Interviewer: The target is a Phytophthora protein containing a core-binding domain, and the sequence may cover just one domain.

Target sequence: MEQSRYKPALVAFMSFKDGVNYPADMNFSEQARLNITSEQLCRWMNHRAYGSEQPTKDMKPTHARSSTLELYKKAISSFMPRLTIPWDNVRHEGNPTRSEAINQLIKTVKRFEVRREGVLSSARRSIEYCL

The starting design, a 94-residue minibinder: GEPRNERGETRAEEEARERRERGNAELFNKRAAVNLELQAQFQGLERQIAEVEAAGSSGANRRRLAELERRNLALAREEKASSRKFDRQEAAIN

Computed backbone of the complex, before any changes:
Amino acid sequence: MEQSRYKPALVAFMSFKDGVNYPADMNFSEQARLNITSEQLCRWMNHRAYGSEQPTKDMKPTHARSSTLELYKKAISSFMPRLTIPWDNVRHEGNPTRSEAINQLIKTVKRFEVRREGVLSSARRSIEYCL
Amino acid sequence: GEPRNERGETRAEEEARERRERGNAELFNKRAAVNLELQAQFQGLERQIAEVEAAGSSGANRRRLAELERRNLALAREEKASSRKFDRQEAAIN
């Protein structure tokens, strides 16, 4: 049910991962979905946020916003056979969207955004707390 | 009874599902297009902020930076409003 609303995200990710332009109605087998790794998702999300699969320290995440990355995380997660199981990097098991790497990637993008917004919001918030 | 497809759906059920699938795909594409436009605007603001920051800390530069940061905050609020609108439209389809 929710899978139909999120299928475009899965097709986009799998096309990126495999270097293939899959059709919009492509169905991916359970095994294909079980083979997805947190590292592959991180490369995709880095590409979306920074324009590079492995961004350098001086690159800023100015492309996709953290809210878009959260949508992608939710969308891909809805297709994982082990929806609620946290990712295990050693065994490569569980839901790869539920990994520390994905959480830190999105948090880093959000921190950049909050710094831009929070300079004004923090100043206003600090005044209120001091008063 | 009425013939059923591989999913066990009647023709009417299949057509209803296909309409929802098309609606979901169209909505996702609209959302993606709006997000790309917002992304371009955020990138433009970031370039201008970087230019002002590189130019130093004059009074004019500080005023310009504050203006750009106000515009960034307004754009961030627009993004949140857009996201809420799309979430509601998705709920209406599904």
């Amino acid at each position: 049910m929710e899978q139909s609303r999120y299928k475009p995200a899965l097709v986009a990710f799998m096309s990126f991962k495999d270097g293939v332009n899959y059709p919009a109605d492509m169905n991916f087998s359970e095994q294909a979905r079980l083979n997805i790794t947190s590292e592959q998702l991180c490369r995709w999300m880095n590409h979306r946020a920074y324009g590079s699969e492995q961004p350098t320290k001086d690159m800023k995440p100015t492309h996709a916003r953290s809210s878009t990355l959260e949508l992608y995380k939710k969308a891909i997660s809805s297709f994982m056979p082990r929806l609620t199981i946290p990712w295990d990097n050693v065994r490569h098991e569980g839901n790869p969207t539920r990994s520390e790497a994905i959480n830190q990637l999105i948090k880093t993008v959000k921190r950049f955004e909050v710094r831009r917004e929070g300079v004004l919001s923090s100043a206003r918030r600090s005044i209120e707390y001091c008063l | 009874g009425e013939p059923r497809n591989e999913r066990g759906e009647t023709r009417a059920e299949e057509e209803a599902r296909e309409r929802r699938e098309r609606g979901n795909a169209e909505l996702f594409n609209k959302r993606a297009a709006v997000n790309l436009e917002l992304q371009a605007q955020f990138q433009g603001l970031e370039r201008q902020i970087a230019e002002v920051e590189a130019a130093g800390s004059s009074g004019a530069n500080r005023r310009r930076l504050a203006e750009l940061e106000r515009r960034n905050l307004a754009l961030a609020r627009e993004e949140k409003a857009s996201s809420r609108k799309f979430d509601r439209q998705e709920a209406a389809i599904n």

Where does it sit on the target?

Designer: Its two helices lie across a site that includes the target's loop from Thr62 to Arg65, the neighbouring helix bearing Ser67 and Leu71, and another bearing Arg116, Glu117 and Leu120. Every structure and binding outcome here is computed, not measured.

Interviewer: Does the binder mutation E46W compromise recognition of the target?

Designer: Yes, predicted recognition suffers. Glu46, on the binder's first helix, forms salt bridges with target Lys60 and Arg116. Tryptophan rests against target Phe112 and Arg116 but cannot pair charges, and binder Gln43 loses its hydrogen bond to target His63. This basic patch seems to prefer an acid, so the starting design remains the current lead.

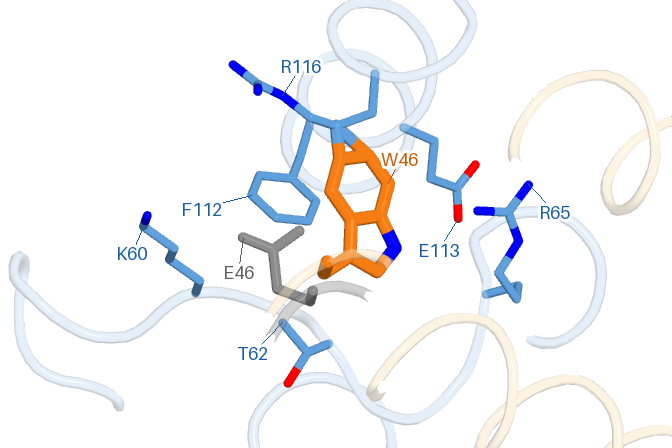
E46W near target Lys60, Phe112 and Arg116, with the old side chain gray, the new one orange and target residues blue. Only one of the repeated predictions is pictured each time, with dashes for its possible hydrogen bonds; the text follows the consensus of the predictions, so the two can differ.

Interviewer: Does the N72R variant bind more tightly or more loosely than the current lead?

Designer: Far more loosely, by prediction. Asn72, on the binder's second helix, only grazes target Arg116 and Glu117. With arginine, the binder cannot be placed reliably, so repulsion from target Arg116 is only a possible explanation.

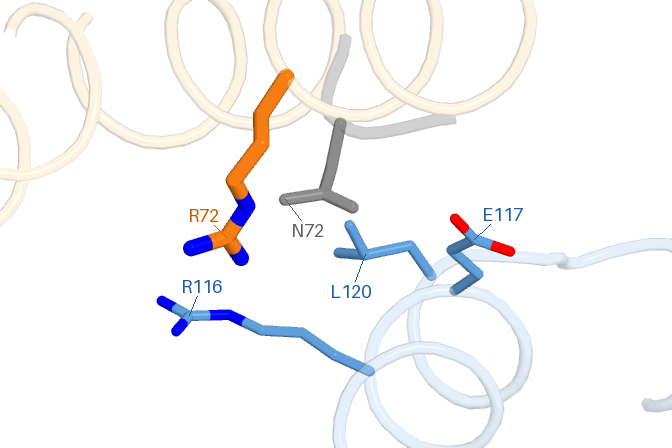
N72R beside target Arg116, Glu117 and Leu120.

Interviewer: F42E: keep or toss?

Designer: Toss; modelled binding worsens greatly. Phe42, on the binder's first helix, lies against target Arg65, and the glutamate variant has no trustworthy placement. An acid might look like a natural partner for arginine, but the flat aromatic face apparently matters more.

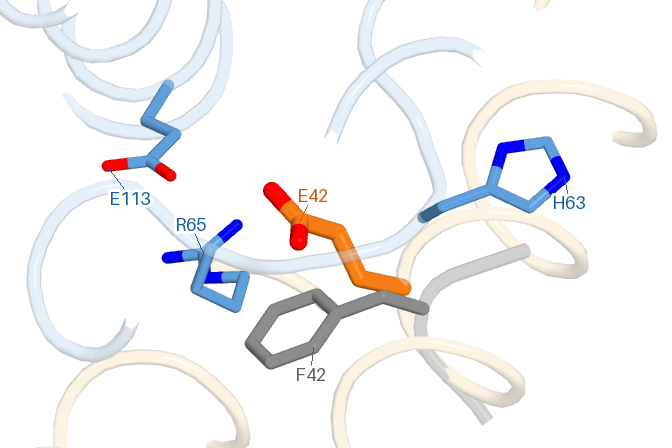
F42E laid onto the earlier design's pose, near target His63, Arg65 and Glu113.

Interviewer: What would you expect from Q39R?

Designer: Expect much weaker binding. Gln39, on the binder's first helix, touches target His63 and hydrogen-bonds to the backbone of target Ala64. Arginine keeps only the histidine contact, and the binder shifts, losing other contacts along that helix. The longer, positive side chain probably fits this loop poorly.

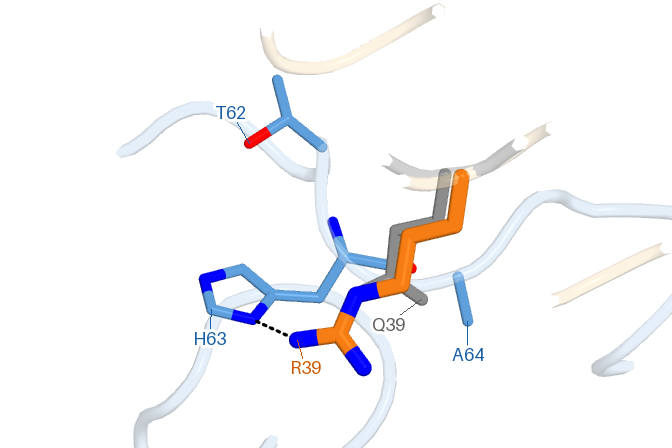
Q39R beside target Thr62, His63 and Ala64.

Interviewer: Is the effect of F42W on affinity positive, negative or null?

Designer: Strongly negative in the prediction. Tryptophan retains phenylalanine's contact with target Arg65 and also reaches target Thr62, Phe112 and Arg116. However, binder Gln39 and Gln43 lose their hydrogen bonds to the target loop. The larger ring may gain its contacts at its neighbours' expense.

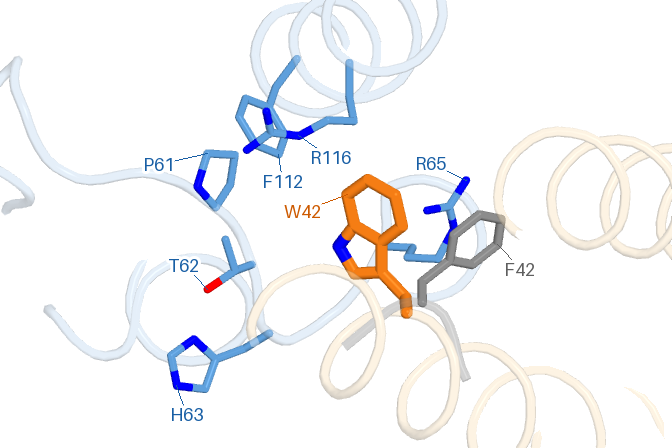
F42W near target Thr62, Arg65, Phe112 and Arg116, with the old binder laid onto the new pose.

Interviewer: Does N72Y compromise recognition?

Designer: No, predicted recognition improves. Where asparagine hardly reached the target, tyrosine lies against its Arg116 and Leu120, plausibly covering their nonpolar portions. The binder also shifts: its Lys80 and Glu90 gain salt bridges to target Glu117 and Lys74, respectively, while its Gln39 loses the bond to target Ala64. This variant becomes the current lead.

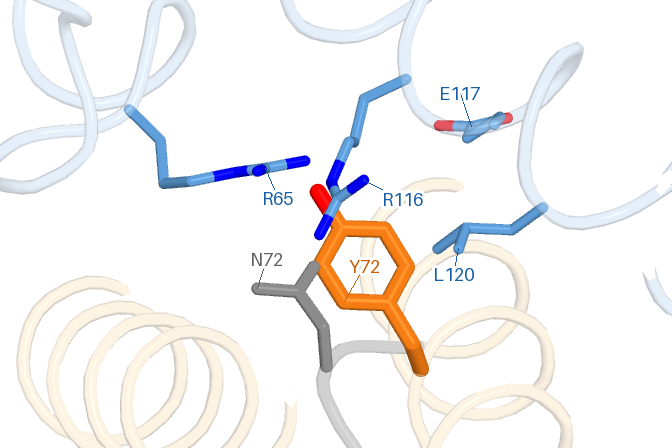
N72Y among target Arg65, Arg116, Glu117 and Leu120.

Interviewer: Does adding R7T make binding tighter or looser?

Designer: Neither; it is predicted to bind about as well. Arg7, in a binder loop, merely brushes target Met1, and threonine makes no lasting contact. As with any tie here, the mutation is not carried forward.

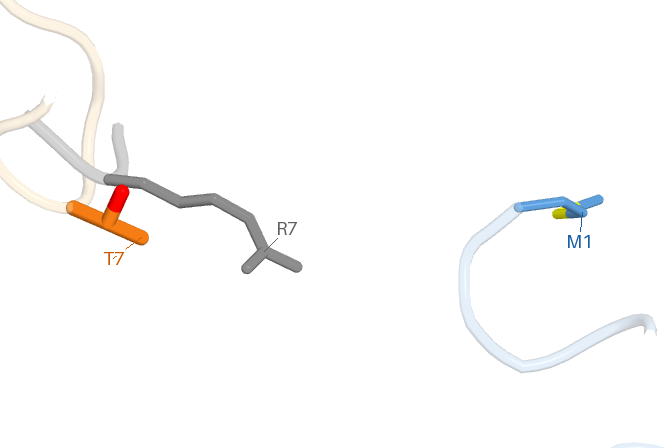
R7T with target Met1.

Interviewer: R17W: keep or toss?

Designer: Either, as computed binding is about the same. Arg17, on the binder's first helix, scarcely reaches target Met1, and tryptophan finds no stable partner. A large hydrophobic group seems to offer little at this fringe.

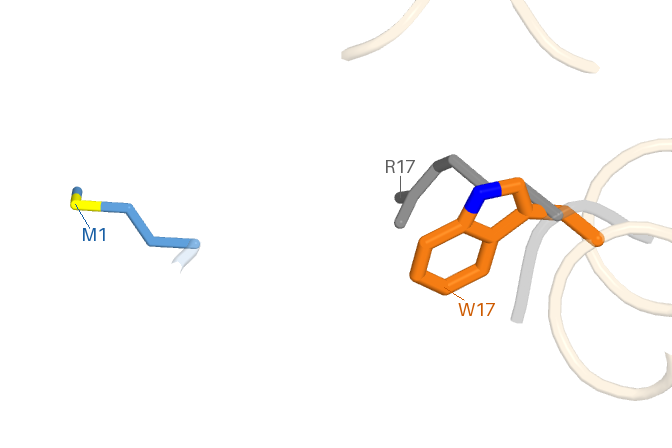
R17W with target Met1.

Interviewer: What would you expect if R31I were applied?

Designer: Expect roughly unchanged binding. Arginine and isoleucine at this position on the binder's first helix both lean on target Leu71. That suggests the contact uses arginine's hydrocarbon stretch and has no need of its charge.

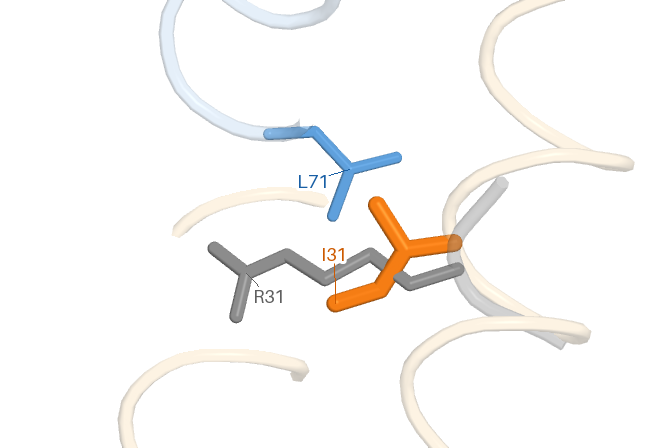
R31I beside target Leu71.

Interviewer: Is the effect of N24S positive, negative or null?

Designer: Essentially null, as modelled. Asn24, on the binder's first helix, hydrogen-bonds to target Ser4 in the starting design but has no persistent contact in the current lead. Serine has none either, so there is probably little to lose.

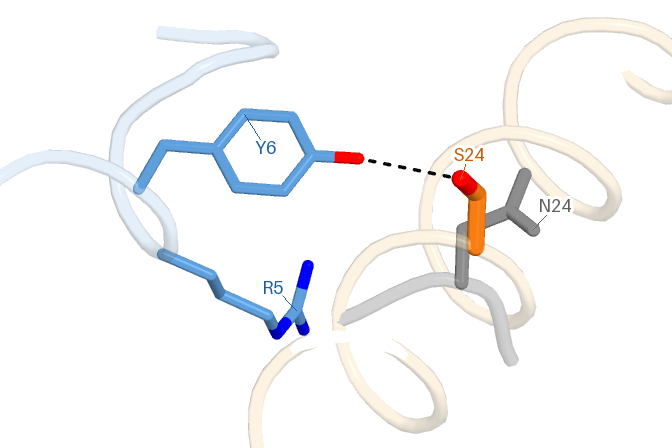
N24S near target Arg5 and Tyr6.

Interviewer: Does E90D compromise recognition?

Designer: No, predicted recognition is about the same. Near the end of the binder's second helix, either acid forms a salt bridge with target Lys74. The flexible lysine can presumably accommodate the shorter one.

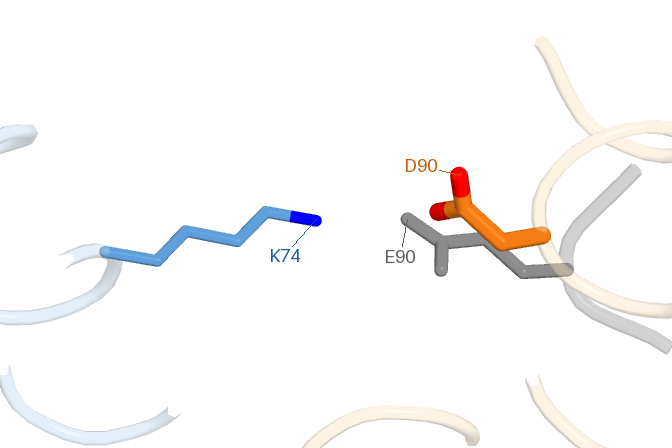
E90D beside target Lys74.

Interviewer: Does the N35V variant bind more tightly or more loosely?

Designer: Far more tightly, according to the prediction. Asn35, on the binder's first helix, only skims target Ser67, Thr68 and Leu71, whereas valine nestles against them. Binder Ala32 also gains contact with target Leu71, and binder Gln39 hydrogen-bonds to the backbone of target Arg65. A compact nonpolar group is probably easier to bury here than an amide, which must give up its bonds to water. The current lead now carries N35V/N72Y.

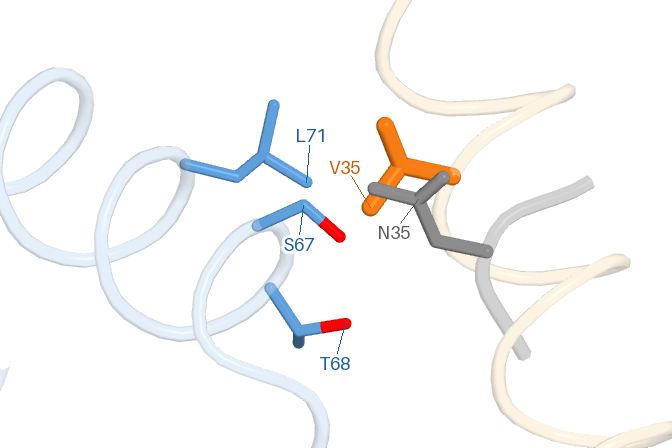
N35V beside target Ser67, Thr68 and Leu71.

Interviewer: Q39D: keep or toss?

Designer: Either; predicted binding hardly moves, so the binder retains Gln39. Both side chains hydrogen-bond to target Thr68 and the backbone of target Arg65. Aspartate seems to preserve the polar link to this loop that arginine lost in the earlier design.

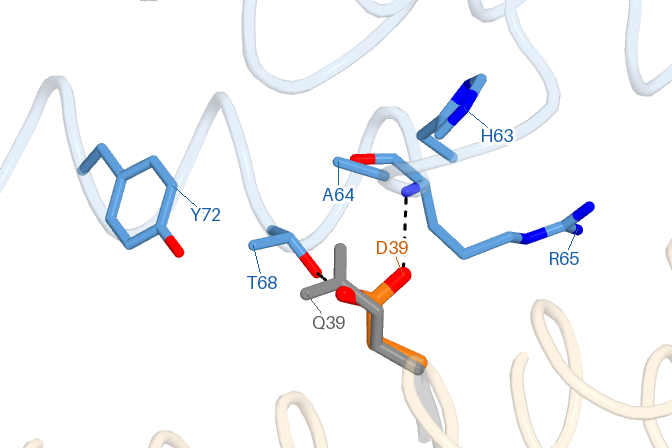
Q39D near target Ala64, Arg65 and Thr68.

Interviewer: What should we expect from S83N?

Designer: Expect much the same binding. Ser83, on the binder's second helix, has no consistent contact, and asparagine only just reaches target Ser67, apparently too lightly to matter.

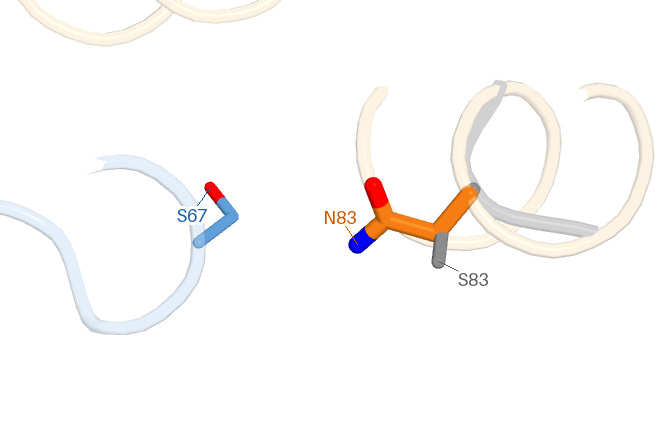
S83N with target Ser67.

Interviewer: Is K80N positive, negative or null for affinity?

Designer: About null, by prediction. Lys80, on the binder's second helix, pairs with target Glu117, while asparagine only grazes that residue and target Lys110. The salt bridge looks dispensable, though a new hydrogen bond from binder Gln39 to the backbone of target His63 could be compensating.

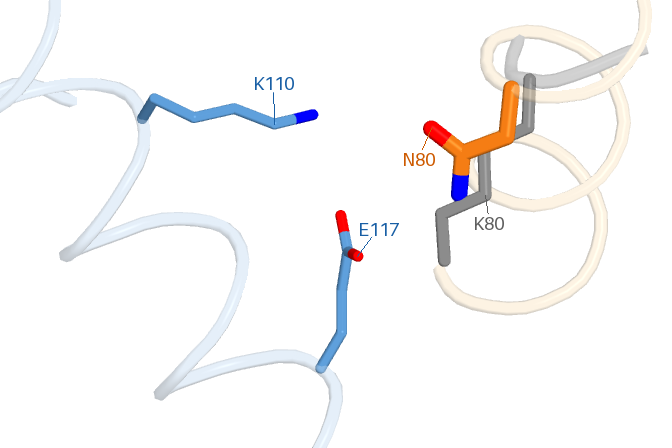
K80N near target Lys110 and Glu117.

Interviewer: Does F42Y compromise recognition?

Designer: Yes, predicted recognition is badly compromised. Tyrosine lies against target Arg65 as phenylalanine does, and even adds a hydrogen bond to it. The contacts don't explain the loss.

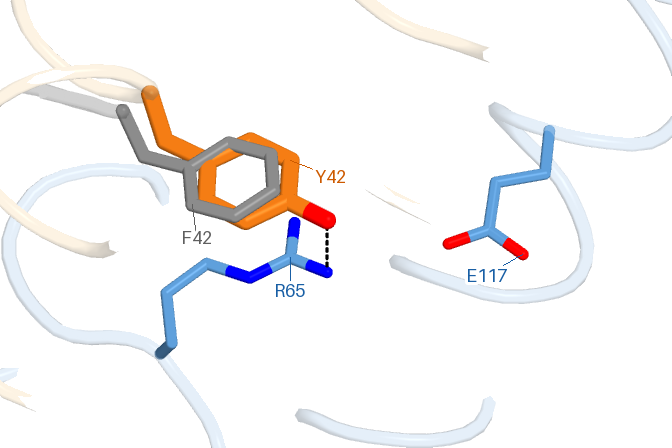
F42Y beside target Arg65 and Glu117.

Interviewer: Is binding tighter or looser with Y72E?

Designer: Neither, as modelled. Binder Tyr72 hydrogen-bonds to target Arg65 and rests on target Arg116 and Leu120. Glutamate keeps the leucine contact and forms a salt bridge with target Arg116, which also exchanges binder Glu46 for Glu69 as a partner. Charge pairing may substitute for aromatic packing. The current lead keeps tyrosine.

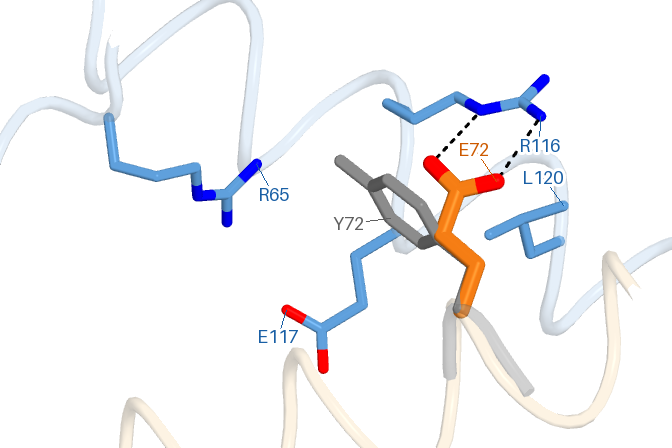
Y72E among target Arg65, Arg116, Glu117 and Leu120.

Interviewer: A32Q: keep or toss?

Designer: Toss; computed binding falls sharply. Ala32, on the binder's first helix, fits against target Arg5 and Leu71. Glutamine retains only the leucine contact, and binder Leu73 loses touch with target Glu117. The space is probably too tight for a longer, polar side chain.

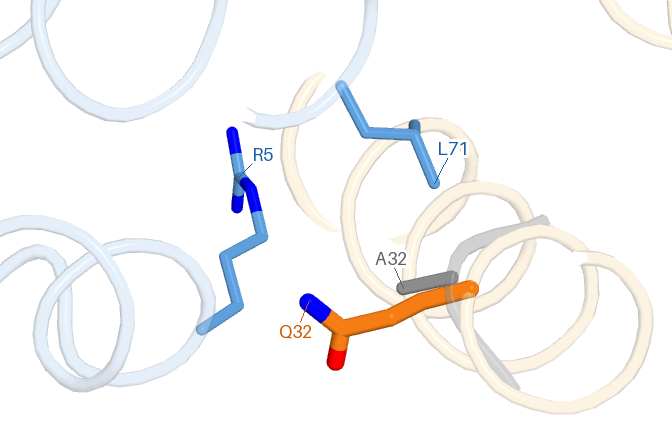
A32Q beside target Arg5 and Leu71.

Interviewer: What would you expect from E69D?

Designer: Expect little change in binding. Glu69, on the binder's second helix, touches target Leu120. Aspartate preserves that contact and adds a salt bridge to target Arg125, yet brings no clear benefit, perhaps because water competes for charges at the interface's edge.

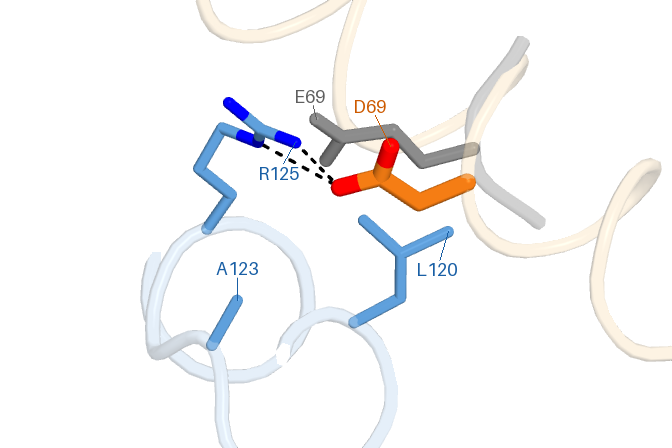
E69D near target Leu120, Ala123 and Arg125.

Interviewer: Which design ranks best overall?

Designer: The N35V/N72Y variant, which is predicted to bind far better than the starting design and has a confidently modelled interface.

Its sequence: GEPRNERGETRAEEEARERRERGNAELFNKRAAVVLELQAQFQGLERQIAEVEAAGSSGANRRRLAELERRYLALAREEKASSRKFDRQEAAIN

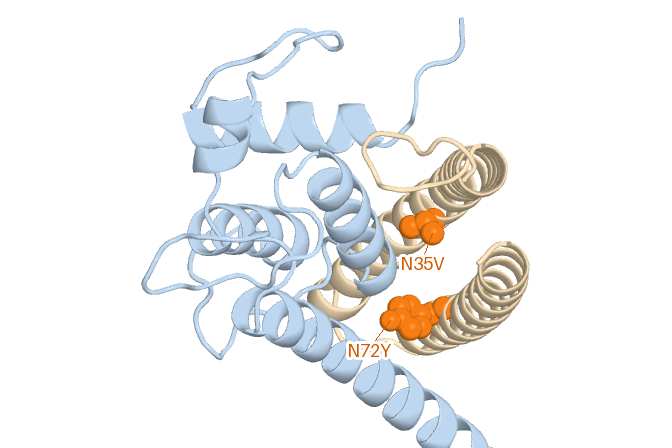
The whole final complex, with the target pale blue, the binder pale orange and the N35V/N72Y side chains as orange spheres.

Interviewer: What does this target want from a binder?

Designer: On the binder's first helix, the predictions favor close, nonpolar packing around target Leu71: a small alanine at position 32 and a compact valine at 35, flanked by Phe28 and Leu36. Binder position 39 suits a side chain that can hydrogen-bond to the target's loop backbone and Thr68, either glutamine or aspartate. At binder position 42, they favor phenylalanine against target Arg65, since glutamate, tryptophan and even tyrosine all fare far worse.

Around target Arg116, they favor glutamate over tryptophan at binder position 46. Binder position 72, on the second helix, does best with a side chain that engages both target Arg116 and Leu120, as tyrosine and glutamate do.

The predictions argue against arginine at binder positions 39 and 72, and against extra bulk at 32 and 42. They are largely indifferent to the changes at the fringes and to the outlying salt bridges. An added contact is therefore no guarantee of better predicted binding; what seems to count is how well each side chain fits the centre of the site.